# Fitting a nanobody to an Arthrobacter DUF2188 protein

The target, a DUF2188 domain-containing protein from Arthrobacter, presents a chemically mixed site, with methionine, leucine and valine lying among acidic and basic side chains. A binder has to cover the greasy groups while leaving the neighbouring charges either a partner or access to water. All structures and binding outcomes here are computational estimates, and none has been measured.

Target sequence: MAQTNVETFYEDMLWKTRREGSAQSIVVSTKRSEALKAGRLCAVRDCVDHVIRDMDGRFLYQNSYRDLPETY

Starting nanobody: QVQLVESGGGSVQAGGSLRLSCAASGKTSSIKIYGWFRQAPGKEREGVAALETRSGSTYYADSVKGRFTVSLDNAKNTVYLQMNSLKPEDTALYYCAALVRTYDSSGYERKNKYWGQGTQVTVSA

Computed backbone of the complex, before any changes:
Amino acid sequence: MAQTNVETFYEDMLWKTRREGSAQSIVVSTKRSEALKAGRLCAVRDCVDHVIRDMDGRFLYQNSYRDLPETY
Amino acid sequence: QVQLVESGGGSVQAGGSLRLSCAASGKTSSIKIYGWFRQAPGKEREGVAALETRSGSTYYADSVKGRFTVSLDNAKNTVYLQMNSLKPEDTALYYCAALVRTYDSSGYERKNKYWGQGTQVTVSA
Repeated sequence: MAQTNVETFYEDMLWKTRREGSAQSIVVSTKRSEALKAGRLCAVRDCVDHVIRDMDGRFLYQNSYRDLPETY
Repeated sequence: QVQLVESGGGSVQAGGSLRLSCAASGKTSSIKIYGWFRQAPGKEREGVAALETRSGSTYYADSVKGRFTVSLDNAKNTVYLQMNSLKPEDTALYYCAALVRTYDSSGYERKNKYWGQGTQVTVSA
């Protein structure tokens, strides 16, 4: 199944992880690290990108798991 | 437009309890979310607990779930953080925050965040 990317973002003093374009969040947490961990696990499982946004909603960076090197 | 004053910090042995208070004043009816944050020396500030004022929904960092409880007394405009089973790693400066939602003259939503001064919590082994 082709899957959309996962994003981690900040909204209303909470860190959230969702599929890009989804209205529903997979994880909602007070800590960035917890939302990031959930996003990484989902993106690795589904072989998609994990997009990280800053506290202003702007793109910060992403990690791709679509084509992982064999050394891991 | 909103002022926040924390109190209740102090020193306690591991396993002990403390209750933090955050008294809000000003346009408190516009507060959408109260948050508790903490920052230990050499670490980044992290969110600990949050409470949405309309729904009453609460959120906690995994490290404090089951030990900390956030609550709100609307009559006193005071949010509390009850901290039980304290651990040395809970040592930090604790901050109260409030997210205020307003609407400008064109009807667009605006959100402003306000912070308290912080209150120190020290948990000795």

Numbering runs sequentially along each chain, without an antibody numbering scheme. At the start, the binder's Ile33, Phe37, Leu99 and Lys113 surround target Met13, and its Tyr59 lies against target Leu14 and Val28. Binder Lys32 and Lys111 form salt bridges with target Asp12, as binder Glu46 does with target Lys31. Each candidate makes changes to the working design, the best binder so far.

## Candidate 1

The Gly35Arg + Ala97Asp + Leu99Phe variant is predicted to associate far less readily than the working design, and no reliable complex emerges. Originally, Gly35 and Ala97 graze target Met13, while Leu99 packs against it and Asp12. Placing charges and extra bulk around a nonpolar methionine may be costly, but the three effects cannot be separated.

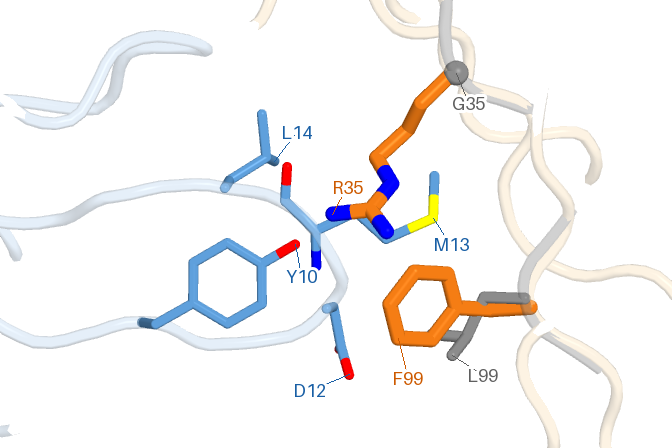
Gly35Arg and Leu99Phe overlaid on the earlier pose near target Asp12 and Met13, with old side chains gray, new ones orange and target residues blue. The close-ups each come from a single predicted structure, whose polar contacts are dashed; only those that persist from model to model count as bonds in the text.

## Candidate 2

Against the working design, Gly35Ile gives stronger predicted binding. Glycine in this CDR1 position hardly reaches target Met13, whereas isoleucine packs against it, probably filling a gap with matching nonpolar surface. Binder Trp115 also gains contact with Met13, although Ile33 loses it and Ala61 loses a backbone hydrogen bond to target Thr30. The change is carried forward.

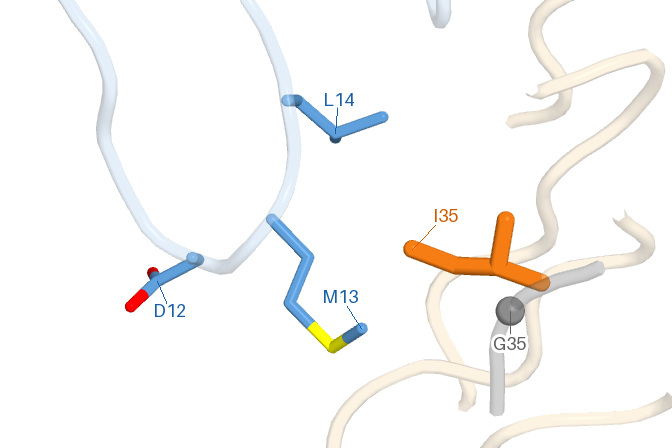
Gly35Ile beside target Asp12, Met13 and Leu14.

## Candidate 3

With Ile35Leu, predicted recognition of the target is about equal to that of the working design. Both isomers pack against target Met13, suggesting that size and hydrophobicity matter more here than branching. Ile35 stays.

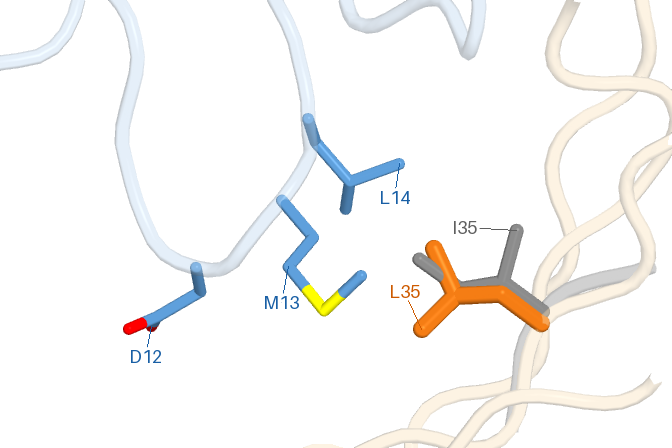
Ile35Leu beside target Asp12, Met13 and Leu14.

## Candidate 4

In this binder, Ile33Val + Lys111His reduces predicted binding. Ile33 packs against target Asp12 and Lys111 forms a salt bridge with it, but both replacements only brush it. Histidine is shorter than lysine and mostly neutral, so the lost charge pairing is a plausible cause, though neither change is isolated.

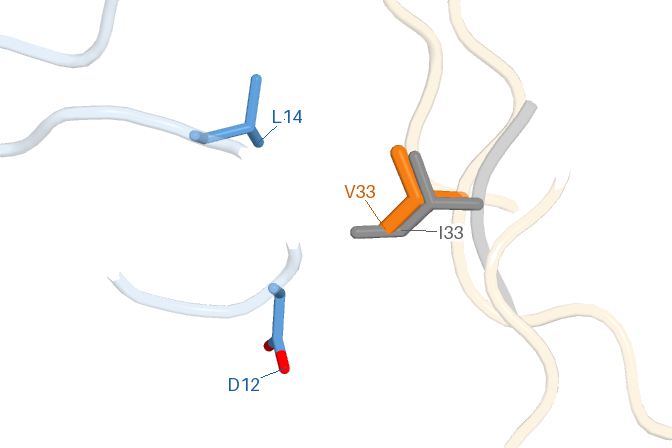
Ile33Val near target Asp12 and Leu14.

## Candidate 5

Tyr59Leu is expected to bind more loosely than the working design. Leucine keeps this CDR2 position's contacts with target Leu14 and Val28 and adds Ser29 and Thr30, while binder Ile33 loses its packing on target Asp12. Touching more residues need not mean fitting better: tyrosine's flat ring may simply suit this strand surface.

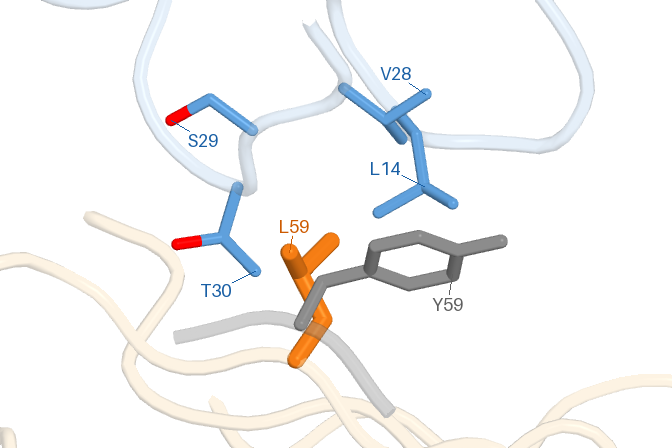
Tyr59Leu against target Leu14, Val28, Ser29 and Thr30.

## Candidate 6

The Ile35Leu + Tyr59Ile + Leu99Arg variant is predicted to associate much less readily, with no dependable placement on the target. Leu35 is tolerated alone, so suspicion falls on losing the ring over target Leu14 and Val28, or on replacing the leucine beside target Asp12 and Met13 with a long, charged side chain.

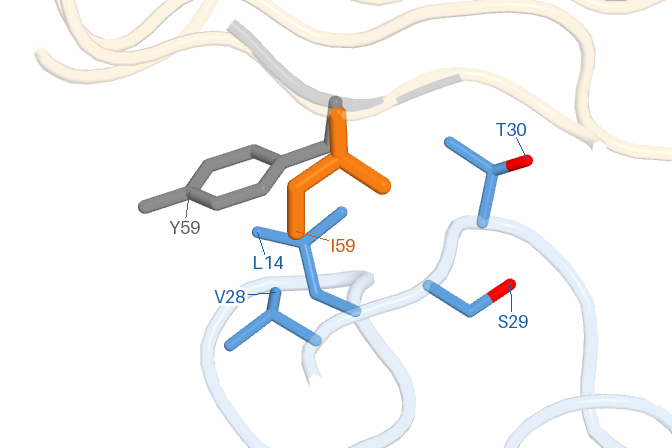
Tyr59Ile overlaid on the earlier pose near target Leu14, Val28, Ser29 and Thr30.

## Candidate 7

Compared with the working design, Tyr59Val + Ala97Leu is far weaker in the prediction, and its position on the target is uncertain. Valine may be too short to cover target Leu14 and Val28, and leucine may crowd the spot where Ala97 grazes target Met13.

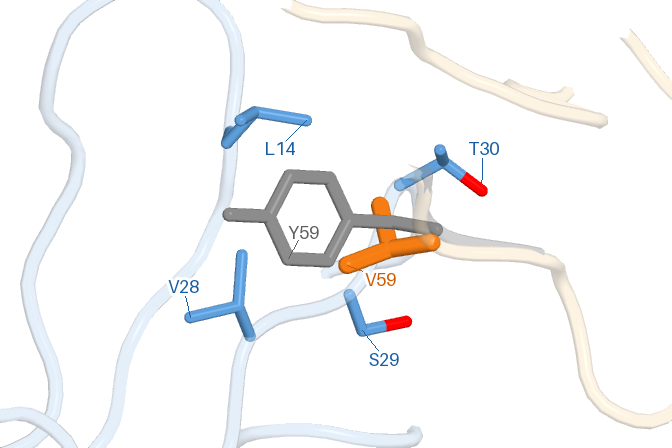
Tyr59Val overlaid on the earlier pose near target Leu14, Val28, Ser29 and Thr30.

## Candidate 8

With Ala97Glu, modelled recognition is poorer than in the working design. Glutamate packs against target Met13, which alanine only skims, and binder Ile35 gains target Thr30. However, binder Phe37 and Trp115 both lose Met13. The exchange appears to trade favorable aromatic packing for a carboxylate beside a nonpolar group.

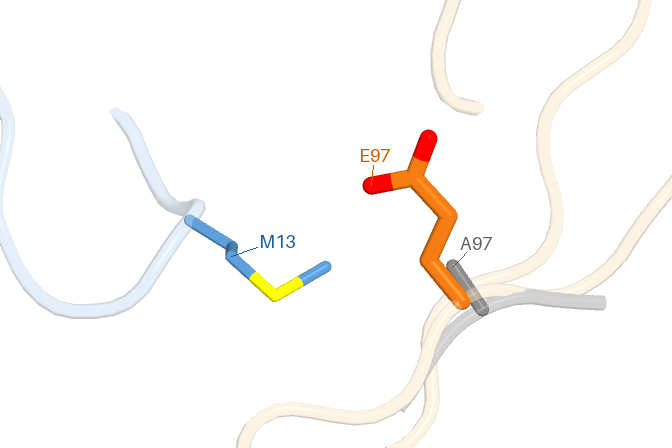
Ala97Glu beside target Met13.

## Candidate 9

Tyr59Trp + Ala97Gly sharply reduces predicted binding and leaves no trustworthy complex. Tryptophan is aromatic but may fit target Leu14 and Val28 differently from tyrosine, while glycine removes the methyl group near target Met13 and loosens the backbone. Either could be responsible.

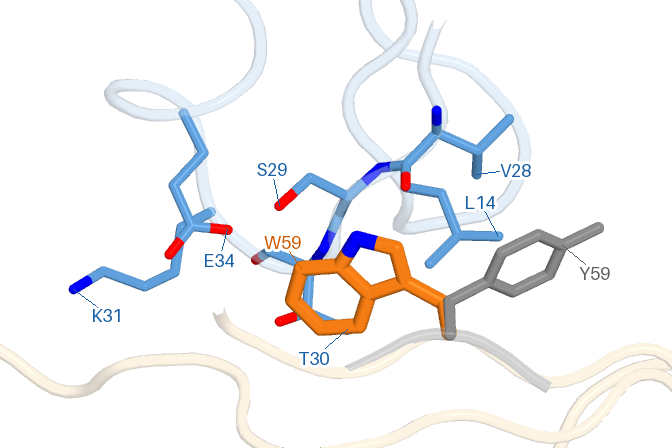
Tyr59Trp overlaid on the earlier pose near target Leu14, Val28, Thr30 and Glu34.

## Candidate 10

Lys32Asn + Ala50Leu is expected to bind far more loosely, and the model cannot place it with confidence. Neutral asparagine cannot keep Lys32's salt bridge to target Asp12. Leucine also adds bulk in CDR2, where Ala50 lightly touches target Leu14 and Thr30.

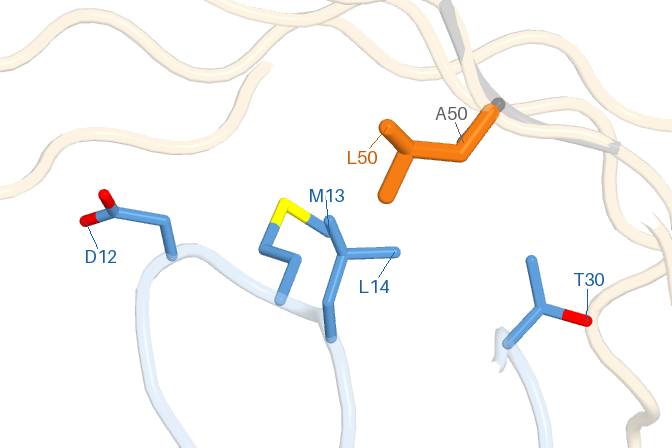
Ala50Leu overlaid on the earlier pose near target Met13, Leu14 and Thr30.

## Candidate 11

The Ala50Phe variant is predicted to associate far less readily than the working design, with no settled binding arrangement. As a lone change it is informative: alanine's light contact with target Leu14 and Thr30 probably leaves little spare room. The same crowding could account for candidate 10.

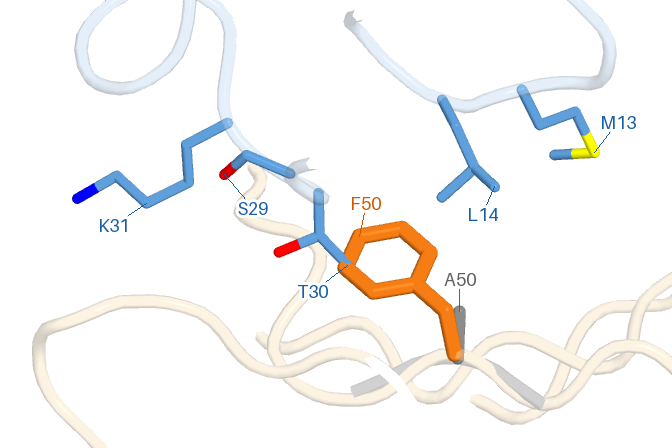
Ala50Phe overlaid on the earlier pose near target Met13, Leu14 and Thr30.

## Candidate 12

Relative to the working design, Glu52Leu + Tyr59Met gives weaker predicted binding, without a reliable pose. Glu52 only grazes target Leu14, and Tyr59 covers Leu14 and Val28. Two flexible nonpolar side chains seem not to make up for the lost ring and charge, though their separate effects are unknown.

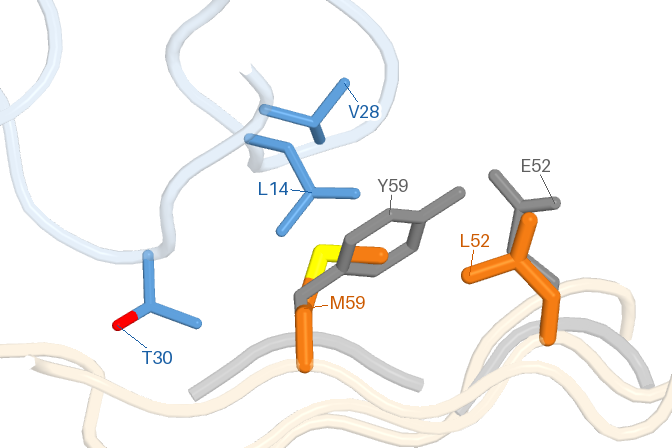
Tyr59Met and Glu52Leu near target Leu14, Val28 and Thr30.

## Candidate 13

With Ile33Asn + Lys111Ala + Lys113Tyr, predicted recognition is far poorer, and no convincing complex forms. The changes remove Lys111's salt bridge to target Asp12, make the neighbouring contact at 33 polar, and put a ring where Lys113 packs against target Met13. No single cause can be assigned.

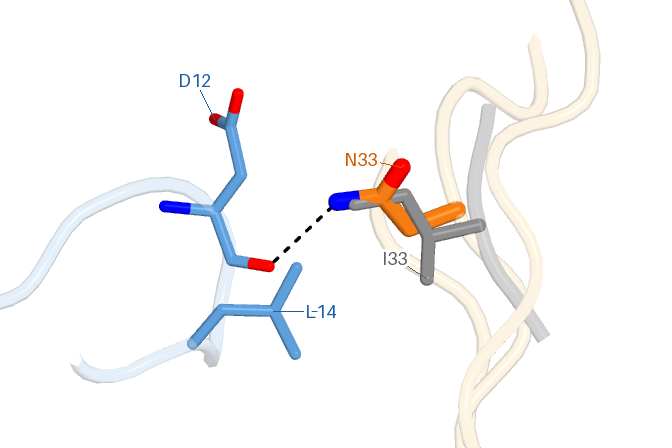
Ile33Asn near target Asp12 and Leu14.

## Candidate 14

Lys32Phe + Tyr59Leu greatly reduces predicted binding, leaving the pose unresolved. Tyr59Leu alone, over target Leu14 and Val28, carries a smaller penalty. The extra loss plausibly comes from replacing Lys32, a charge partner of target Asp12, with a bulky nonpolar ring.

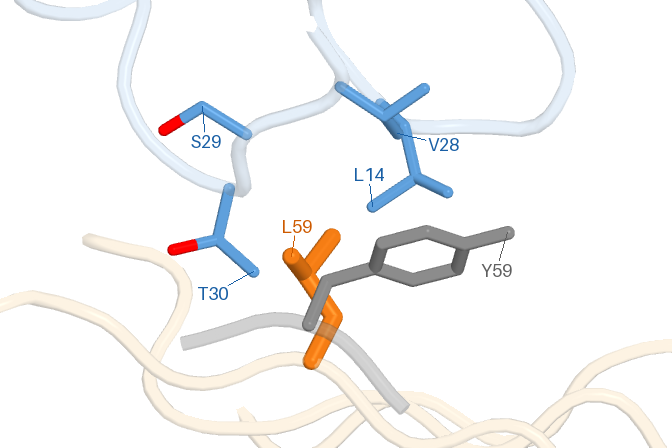
Tyr59Leu near target Leu14, Val28, Ser29 and Thr30.

## Candidate 15

Ile35Tyr + Tyr59Asn + Lys113Trp is expected to bind much more loosely, with no credible placement. Large rings replace two side chains that pack against target Met13 and may overfill that space. Meanwhile, small polar asparagine offers little cover for target Leu14 and Val28.

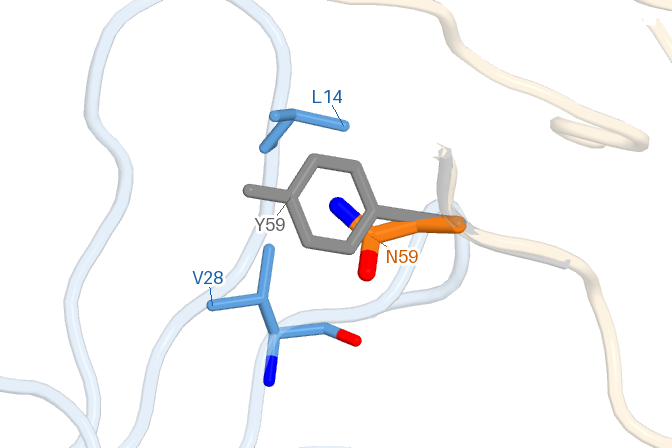
Tyr59Asn overlaid on the earlier pose near target Leu14 and Val28.

## Candidate 16

The Tyr108Thr + Lys113Glu variant is predicted to associate more readily than the working design. Both changes lie in CDR3. Neither residue at 108 holds a steady target contact, and Glu113 packs against target Met13 just as lysine does. The contacts therefore do not explain the gain, and both changes are carried forward together.

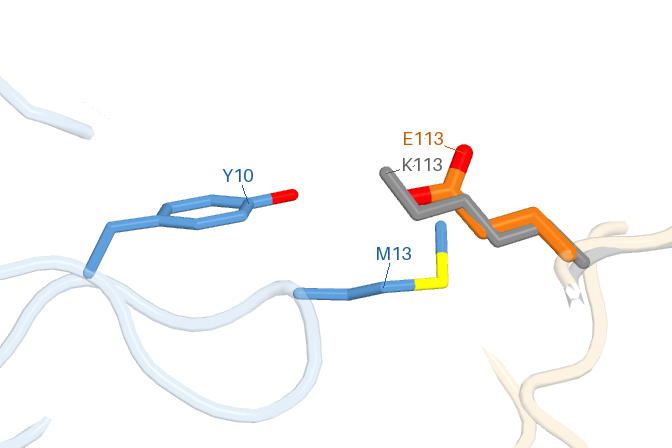
Lys113Glu beside target Tyr10 and Met13.

## Candidate 17

Against the new working design, Ala98Pro + Leu99Ile + Glu113Ser is far weaker by prediction and yields no dependable complex. All three original residues touch target Met13, Ala98 only lightly, and Leu99 also meets target Asp12. Proline could distort the base of CDR3, but branching at 99 or shortening at 113 could also contribute.

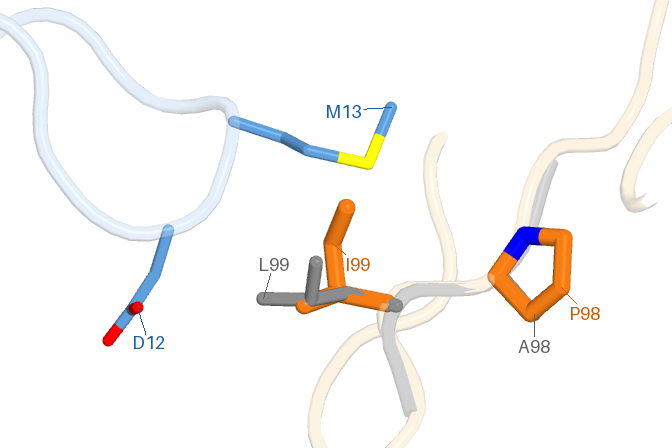
Leu99Ile and Ala98Pro overlaid on the earlier pose near target Asp12 and Met13.

## Candidate 18

With Lys32Arg + Leu99Ala, predicted recognition roughly equals that of the working design. Alanine keeps leucine's contacts with target Asp12 and Met13, but Arg32 only grazes Asp12, and the salt bridges from binder positions 32 and 111 disappear. New packing may compensate: binder Ile33 meets target Leu14, Ile35 meets Thr30, and Ala97 meets Met13. The working design is unchanged.

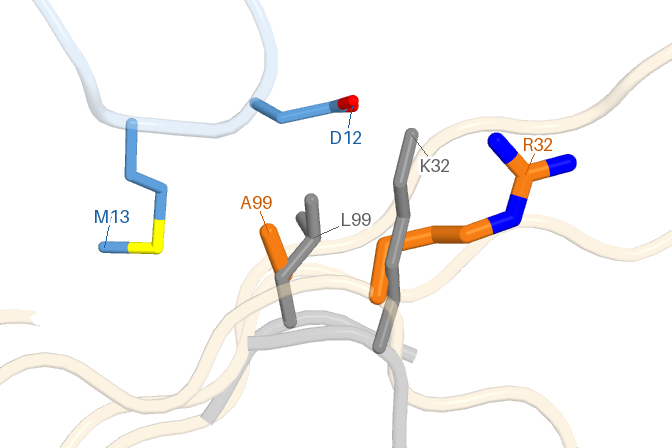
Leu99Ala and Lys32Arg near target Asp12 and Met13.

## Candidate 19

In this binder, Lys32Arg + Ile33Val + Leu99Ala boosts predicted binding. Val33 keeps isoleucine's contact with target Asp12 and adds Leu14. As in candidate 18, Ala99 retains its contacts, Ile35 and Ala97 gain packing, and positions 32 and 111 lose their salt bridges. Binder Arg101 now forms a salt bridge with target Glu11.

Only Ile33Val separates the two candidates, so it makes the difference in this setting, perhaps by letting the loops settle closer. Candidate 4, where it accompanies a predicted loss, cautions that the benefit may depend on its neighbours. All three changes are kept.

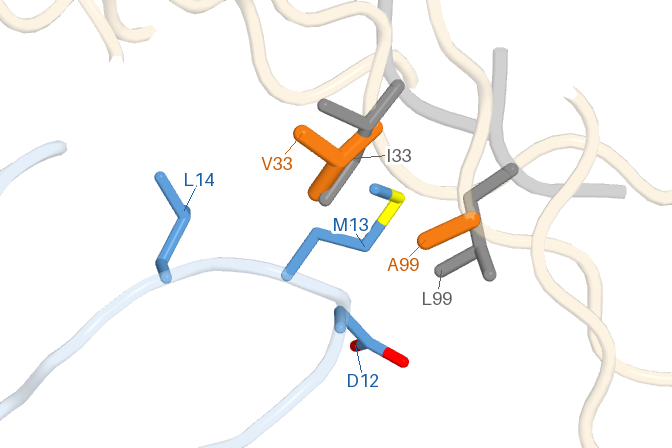
Leu99Ala and Ile33Val beside target Asp12, Met13 and Leu14.

## The final design

The best design overall carries Lys32Arg + Ile33Val + Gly35Ile + Leu99Ala + Tyr108Thr + Lys113Glu. Its predicted binding is far better than that of the starting nanobody, and the modelled interface is moderately confident.

Final sequence: QVQLVESGGGSVQAGGSLRLSCAASGKTSSIRVYIWFRQAPGKEREGVAALETRSGSTYYADSVKGRFTVSLDNAKNTVYLQMNSLKPEDTALYYCAAAVRTYDSSGTERKNEYWGQGTQVTVSA

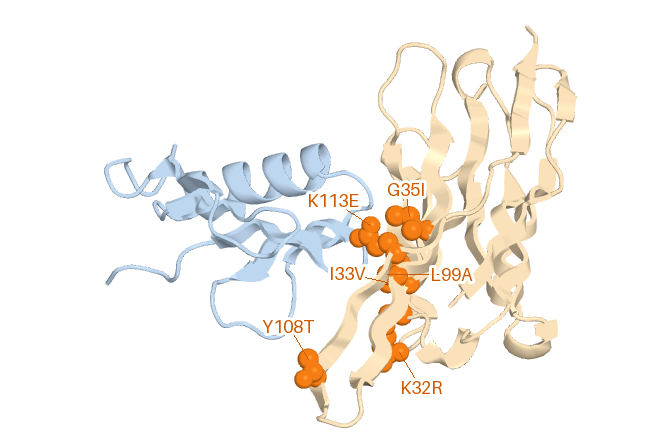
The whole final complex, with the target pale blue, the binder pale orange and side chains that differ from the start as orange spheres.

## What this target wants from a binder

The predictions favor a snug, largely nonpolar enclosure for target Met13. This means a medium aliphatic side chain, isoleucine or leucine, at binder position 35, with aromatic Phe37 and Trp115 and small Ala97. Alanine at 99 works well alongside Val33 and Arg32. Over target Leu14 and Val28, tyrosine is preferred at 59, since every candidate replacing it fares worse, although only leucine is tried alone.

Around this core, the final model pairs binder Arg101 with target Glu11 and Asp12, binder Glu46 with target Lys31, and binder Glu52 with target Lys16. Binder Glu113 hydrogen-bonds to target Tyr10, while binder Gly47 and Asp62 make backbone hydrogen bonds with target Thr30 and Glu34, respectively. The original lysine bridges to Asp12 appear replaceable when other contacts compensate.

The predictions argue most directly against a bulky side chain at 50, glutamate at 97 and leucine at 59. Combined changes also suggest avoiding charge or large rings at 35 and 99, and neutral residues at 32.